# Side-chain chemistry at a nanobody interface with an ANTAR domain-containing protein

A largely helical surface that mixes nonpolar side chains with polar and charged ones poses a twofold problem: a binder must cover the former without stranding the latter away from water or a hydrogen-bonding partner. The site considered here, on an ANTAR domain-containing protein from Nocardioides, was such a surface, and the binder was a 120-residue nanobody.

Target sequence: MIDAQRPDQAAESDATPLAIAAMEIEHLQRGMQARTVIGQAQGILMERLGMSAAQAIDYLRRVSSHSNRKLVDIARHIAETRELPTAE

Starting nanobody: QVQLQESGGGLVQPGGSLRLSCAASGSDGVIVAMGWYRQAPGKQREQVATINLQGIPDYADSVKGRFTISRDNAKNTVYLQMNSLKPEDTAVYYCNARVLELSGRLSNSWGQGTQVTVSS

Predicted structure:
């Protein structure tokens, strides 16, 4: 008989439908907020430089990969400052 | 390091035509505009024609109606069709690309130039 026999199954089954729904709502809200801020950054690039929306997102993804920063963080910086992304 | 390669210059008689090409390669950023500038001996370099990402051209007054700029985005290539050439069009023609680098810096890249000579 192992000492690690714990009520782990009971802990997993203790999660209520309400707690599960709350986590799903939070995840959806974060996704919506990220899409919103990325759209704002796309709009700034489109207005400043004449990019299409597709070109703007492609550029942001490449900046993210190049600088090892999250896409949403780059987008948030652009949206808040109304400036092009900063050099790393 | 966008590299620009011009071609299509040469000697032509007044009233003739030439087509310049400029291919861009090696871009890590976004080429937001391309175009042509020219420099005659003893003069400053001047804009001839530019074209942005939306395909909207901008021409110097001296070439409107005679020159047409176009862009092939799939090949990162810009073309300048030069019709009804005049001796005043004699110059070295330089390709230019305006690049938004991944650092966020806007920069300009220039070709080495191609000679256009209009002479009878």
């Amino acid at each position: 008989m192992i000492d690690a026999q714990r009520p782990d199954q009971a802990a997993e089954s203790d999660a209520t439908p309400l707690a599960i729904a709350a986590m799903e709502i939070e995840h959806l809200q974060r996704g919506m907020q990220a899409r919103t801020v990325i759209g704002q950054a796309q709009g700034i690039l489109m207005e400043r430089l004449g990019m299409s929306a597709a070109q703007a997102i492609d550029y942001l993804r490449r900046v993210s990969s190049h600088s090892n920063r999250k896409l949403v963080d780059i987008a948030r910086h652009i949206a808040e400052t109304r400036e092009l992304p900063t050099a790393e | 390091q966008v590299q620009l390669q011009e071609s299509g210059g040469g000697l032509v008689q007044p009233g003739g035509s030439l087509r310049l090409s400029c291919a861009a390669s090696g871009s890590d950023g976004v080429i937001v505009a391309m175009g042509w500038y020219r420099q005659a001996p003893g003069k400053q370099r001047e804009q001839v024609a530019t074209i942005n990402l939306q395909g909207i051209p901008d021409y110097a007054d001296s070439v409107k109606g005679r020159f047409t700029i176009s862009r092939d985005n799939a090949k990162n290539t810009v073309y300048l069709q030069m019709n009804s050439l005049k001796p005043e069009d004699t110059a070295v023609y330089y390709c230019n690309a305006r690049v938004l680098e991944l650092s966020g810096r806007l920069s300009n890249s220039w070709g080495q130039g191609t000679q256009v000579t209009v002479s009878s």

Residues are numbered sequentially along each chain, without an antibody numbering scheme. All structures and changes in binding were computed, and none was measured.

In the starting model, the binder's CDR3 loop placed Leu100 against target Leu49 and Tyr59, Leu102 against Tyr59, Arg62 and His66, and Leu106 against Leu49 and Leu84. The backbones of binder Asp28, Glu101 and Ser103 hydrogen-bonded to target Arg62, Tyr59 and Ala87, respectively, while Val30 in CDR1 and Leu53 in CDR2 both met target Met51. Each step was made from, and compared with, the best design so far, termed the working design.

## Gly29Asp

Gly29Asp was introduced into CDR1, and the predicted outcome was a decline in binding. Glycine had only grazed target Arg62, and the variant could not be placed reliably on the target. Although aspartate might have paired with the arginine, the loop may have needed glycine's small size or flexibility.

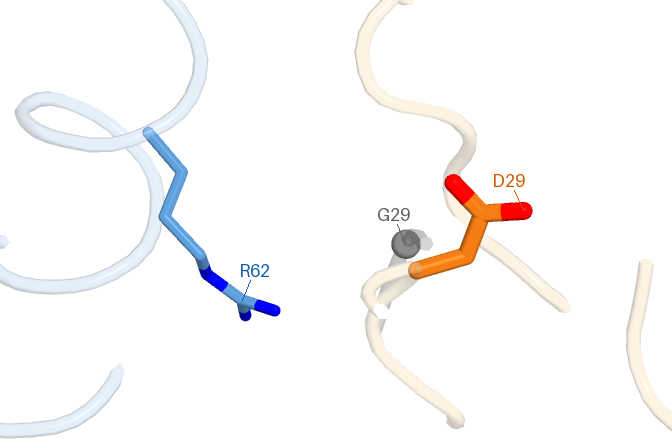
Gly29Asp near target Arg62, with the old side chain in gray, the new one in orange and target residues in blue. Here and below, any dashes link polar atoms that lie close in one sampled model; the text follows the consensus of the predictions, so the two can differ.

## Leu100Ser/Leu102Arg/Ser103Tyr

Of the working design and the Leu100Ser/Leu102Arg/Ser103Tyr variant, the better predicted binder was the working design, by far. No dependable binding geometry emerged. Removing both leucines from around target Tyr59, and bringing a positive charge near target Arg62, were plausible causes, but neither could be separated from the change at position 103.

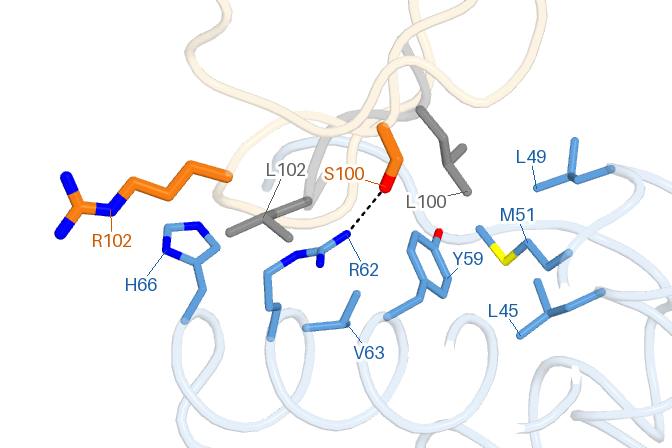
Leu100Ser and Leu102Arg, with target residues including Leu49, Tyr59, Arg62 and His66.

## Leu100Ile

Leu100Ile was predicted to be affinity-enhancing and entered the working design. Isoleucine lay against target Leu49 and Tyr59 just as leucine had, while binder Leu53 lost contact with target Gly50. The branched isomer may have fitted better, but the contacts did not explain the gain.

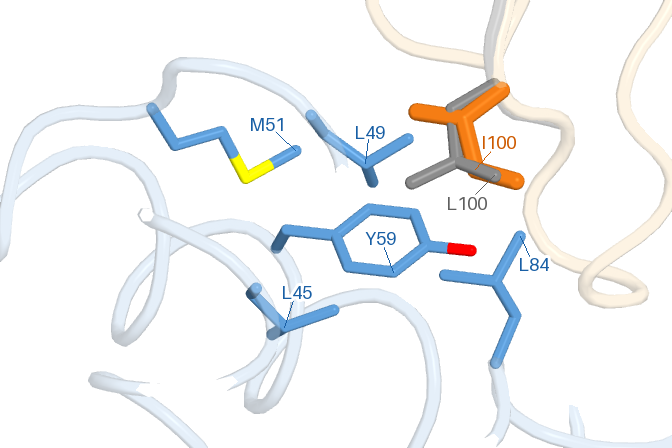
Leu100Ile among target Leu45, Leu49, Met51, Tyr59 and Leu84.

## Ile100Tyr

When Ile100Tyr was assessed, the variant was predicted to bind far less strongly than the working design. Isoleucine's packing with target Leu49 and Tyr59 gave way to an uncertain placement of the nanobody, suggesting that this nonpolar patch could not readily accommodate a large ring with a polar tip. Isoleucine was retained.

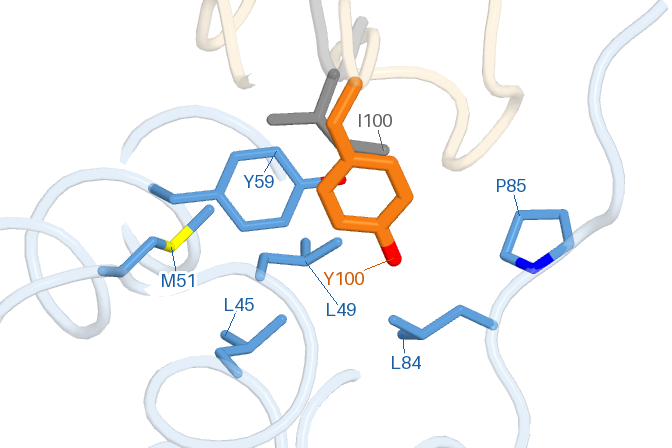
Ile100Tyr, with target residues including Leu49, Tyr59, Leu84 and Pro85.

## Ile100Leu/Ser103Thr/Gly104Leu

With Ile100Leu/Ser103Thr/Gly104Leu present, the binder's modelled hold tightened, and all three substitutions were carried forward. Gly104 had only brushed the target, whereas Leu104 nestled against target Tyr59, Val63, Ile74 and Ile78 and hydrogen-bonded to Tyr59 through its backbone. Leu100 kept isoleucine's partners.

Position 103 gave up its backbone hydrogen bond with target Ala87, and binder Leu106 formed one instead. Binder Val32 also reached target Leu49, while binder Leu53 left target Gln55. Burial of nonpolar surface by Leu104 was a plausible source of the gain, although this step did not isolate it.

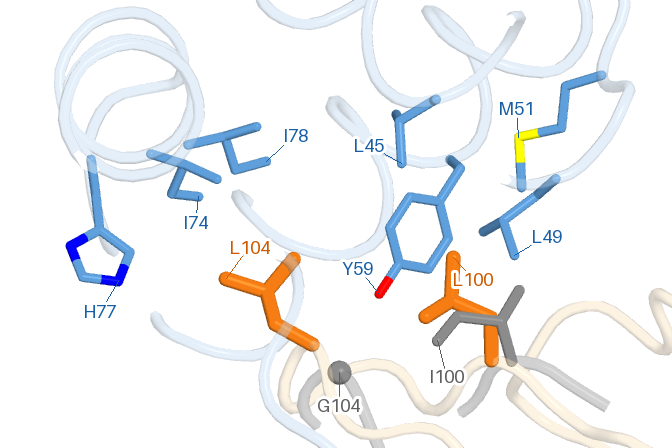
Gly104Leu and Ile100Leu, with target residues including Leu49, Tyr59, Ile74 and Ile78.

## Gln54Lys

All told, the Gln54Lys variant was predicted to bind much as before, and it was not adopted. Either side chain at this CDR2 position rested on target Gly50, so the added charge apparently mattered little. Binder Leu106 exchanged its hydrogen bond with target Ala87 for contact with Pro85.

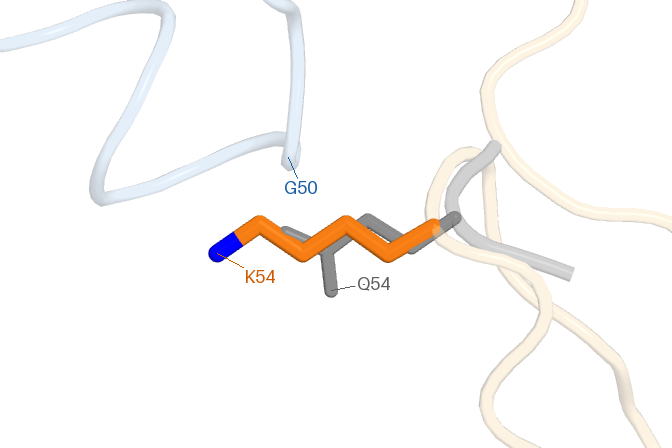
Gln54Lys beside target Gly50.

## Leu102Gln

The substitution Leu102Gln was made, and predicted binding declined steeply. Leucine had spanned target Tyr59, Arg62 and His66, whereas glutamine kept only His66, to which it hydrogen-bonded. The new bond apparently could not repay the lost packing, perhaps because an amide must give up water to enter an interface.

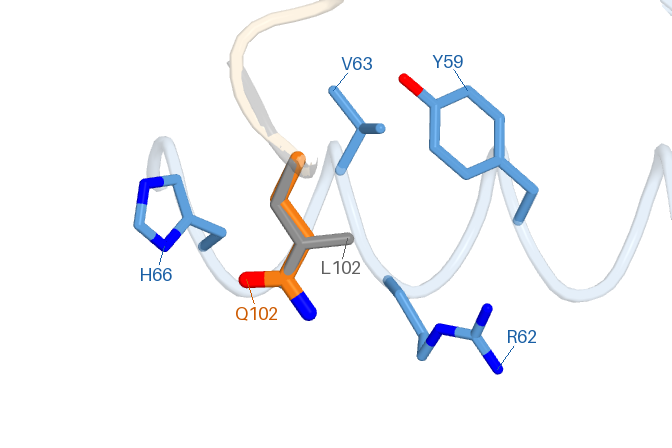
Leu102Gln with target Tyr59, Arg62, Val63 and His66.

## Ser107Asn

Between the working design and the Ser107Asn variant, neither was clearly the better predicted binder, and serine stayed. Asparagine turned a marginal contact with target Ala87 into a closer one, so added contact did not by itself bring a gain.

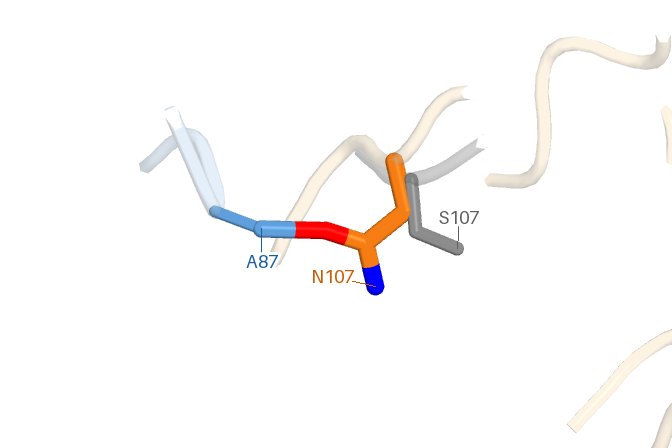
Ser107Asn beside target Ala87.

## Leu102Ile

Leu102Ile was computed to be affinity-lowering. Isoleucine kept target Arg62 and His66 but exchanged Tyr59 for Val63, while binder Leu106 gained target Leu84. Because the isomers share size and nonpolar character, the loss pointed to shape, with branching next to the backbone perhaps keeping isoleucine from Tyr59.

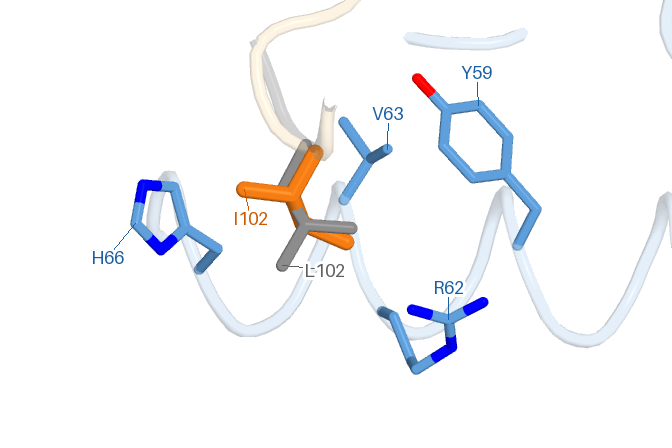
Leu102Ile with target Tyr59, Arg62, Val63 and His66.

## Val32Phe/Leu100Glu/Leu106Tyr

On assessment, the Val32Phe/Leu100Glu/Leu106Tyr variant was expected to bind much less strongly than the working design. All three original residues had touched target Leu49, and their replacement left no trustworthy model of the complex. A carboxylate in nonpolar surroundings, crowding by the rings, or both could have been responsible.

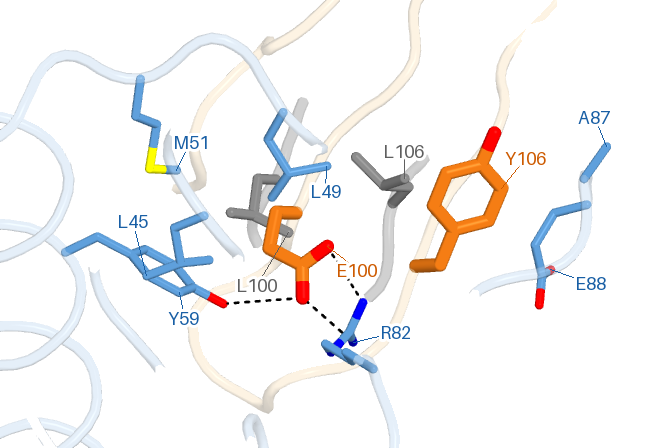
Leu106Tyr and Leu100Glu, with target residues including Leu49, Tyr59 and Ala87.

## Leu104Pro

With Leu104Pro in place, the predicted hold on the target loosened. Proline still met target Tyr59 and Val63 but no longer reached Ile74 or Ile78, and the backbone hydrogen bond to Tyr59 disappeared. New contacts from binder Arg105 to target Thr86 and binder Leu106 to target Leu84 did not compensate. Both proline's short reach and its constrained backbone may have contributed.

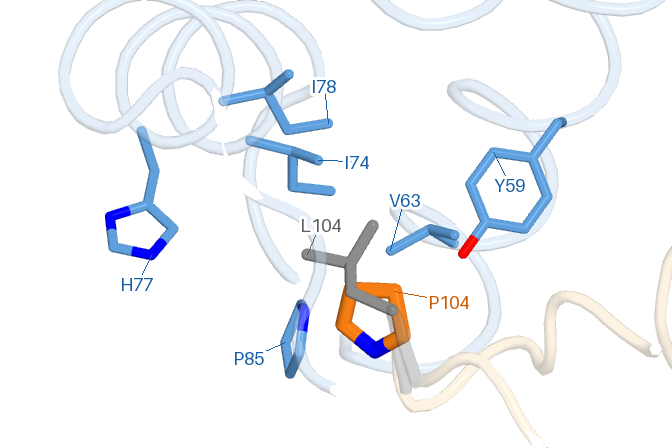
Leu104Pro, with target residues including Tyr59, Val63, Ile74 and Ile78.

## Val32Tyr

Overall, the Val32Tyr variant was predicted to bind more strongly, and it became the working design. Tyrosine, like valine, leaned on target Leu49, and no other contact changed. The ring may have covered that leucine more fully, although the contacts alone did not account for the improvement.

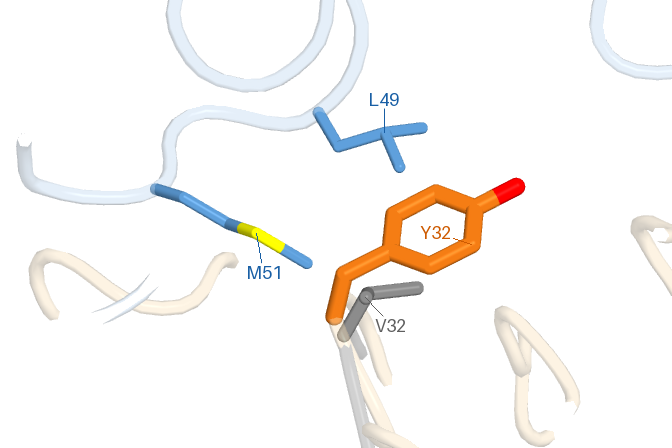
Val32Tyr beside target Leu49 and Met51.

## Asn108Asp

Asn108Asp was introduced, with essentially no change in predicted binding, and was not kept. Neither residue made a persistent contact with the target, consistent with a position outside the interface.

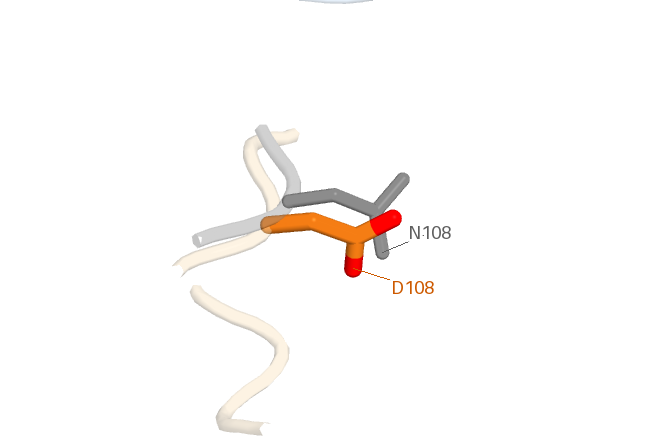
Asn108Asp, with no target residue near enough to be drawn.

## Leu100Phe

Of the working design and the Leu100Phe variant, the former was much the better predicted binder. Leu100 by now touched target Leu49, Tyr59 and Leu84. Phenylalanine kept these and added Leu45, while binder Leu53 and Leu102 gained target Gly50 and Val63, respectively. These contacts did not explain the loss, but together with the tyrosine result it suggested that a ring fitted poorly here.

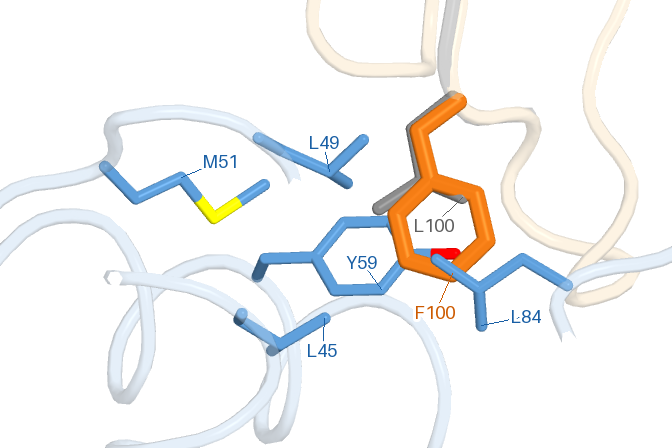
Leu100Phe among target Leu45, Leu49, Met51, Tyr59 and Leu84.

## Leu100Gln

Leu100Gln was predicted to lower affinity. Glutamine retained target Leu49 and Tyr59, exchanged Leu84 for Met51 and hydrogen-bonded to Tyr59, while binder Leu106 shifted from target Leu49 to Ala87. As at position 102, burying an amide probably cost more than its hydrogen bond returned.

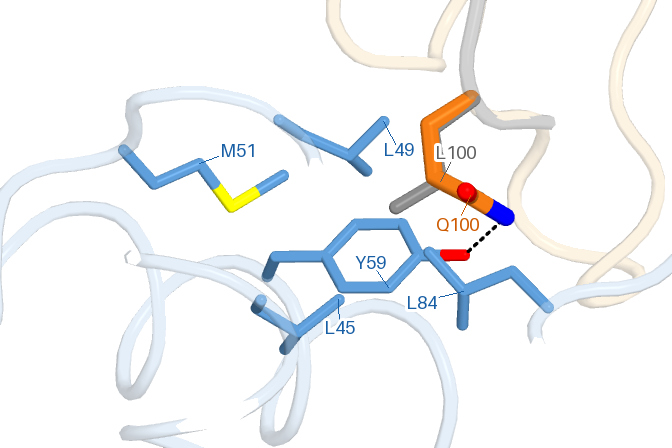
Leu100Gln among target Leu45, Leu49, Met51, Tyr59 and Leu84.

## Leu100Ala

When Leu100Ala was assessed, its computed binding was about as strong as that of the working design, which kept leucine. Alanine lost target Leu49 and Leu84 and touched only Tyr59, but binder Leu104 picked up Leu84, possibly in compensation. Avoiding bulk and polarity at position 100 thus seemed more important than filling the space.

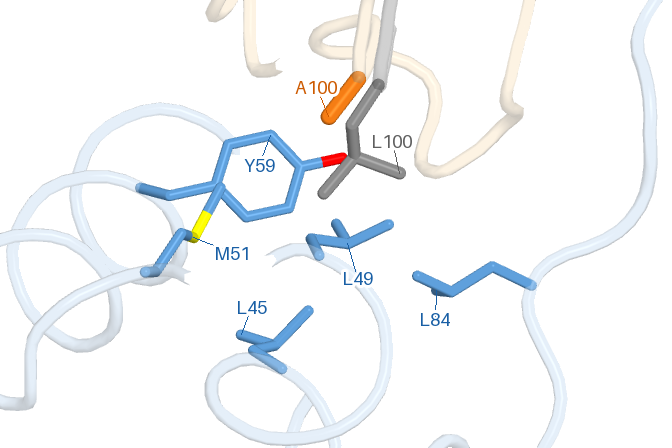
Leu100Ala among target Leu45, Leu49, Met51, Tyr59 and Leu84.

## Leu102Tyr

Once Leu102Tyr was present, the modelled hold on the target loosened. Tyrosine preserved leucine's contacts with target Tyr59, Arg62 and His66, but the backbone of binder Asp28 lost its hydrogen bond to Arg62. The larger side chain may have disturbed the arginine that both loops shared.

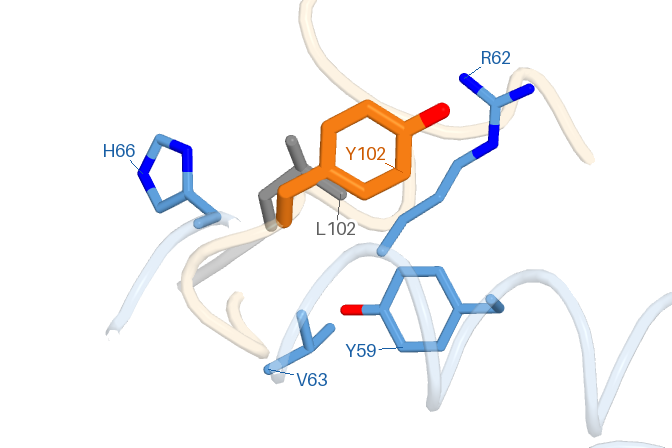
Leu102Tyr with target Tyr59, Arg62, Val63 and His66.

## Val32Tyr/Ser103Thr/Gly104Leu and the preferences of the site

The best design overall carried Val32Tyr/Ser103Thr/Gly104Leu, position 100 having returned to leucine. It was predicted to bind far better than the starting nanobody, and its interface was modelled with confidence.

Final nanobody: QVQLQESGGGLVQPGGSLRLSCAASGSDGVIYAMGWYRQAPGKQREQVATINLQGIPDYADSVKGRFTISRDNAKNTVYLQMNSLKPEDTAVYYCNARVLELTLRLSNSWGQGTQVTVSS

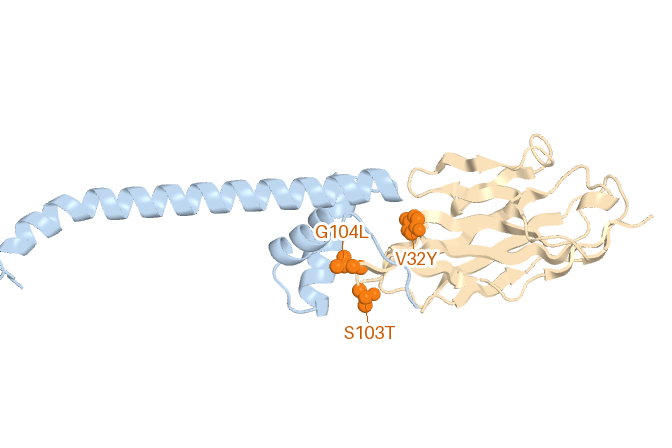
The final complex, with the target in pale blue, the binder in pale orange and the side chains that differ from the start as orange spheres.

The predictions favored an aliphatic CDR3 surface gathered around target Tyr59 and carried by binder positions 100, 102 and 104. Position 100 suited a small or medium nonpolar side chain: isoleucine surpassed leucine in the starting background, and alanine matched leucine later. Position 102 preferred leucine to every alternative tried. At position 104, leucine reached target Val63, Ile74 and Ile78 and outperformed proline.

Around this core, binder Tyr32, which was preferred to valine, joined Leu106 on target Leu49, and binder Val30 and Leu53 covered target Met51. Hydrogen bonds came mainly from the binder's backbone, linking Asp28 to target Arg62, Glu101 and Leu104 to target Tyr59, and Leu106 to target Pro85 and Ala87, while binder Arg105 bonded to the backbone of target Thr86. The polar exchanges tried at binder positions 54, 107 and 108 made little difference. The predictions disfavored aspartate at 29, proline at 104, isoleucine at 102, and aromatic or polar side chains at 100 and 102, even where these added a contact or a hydrogen bond.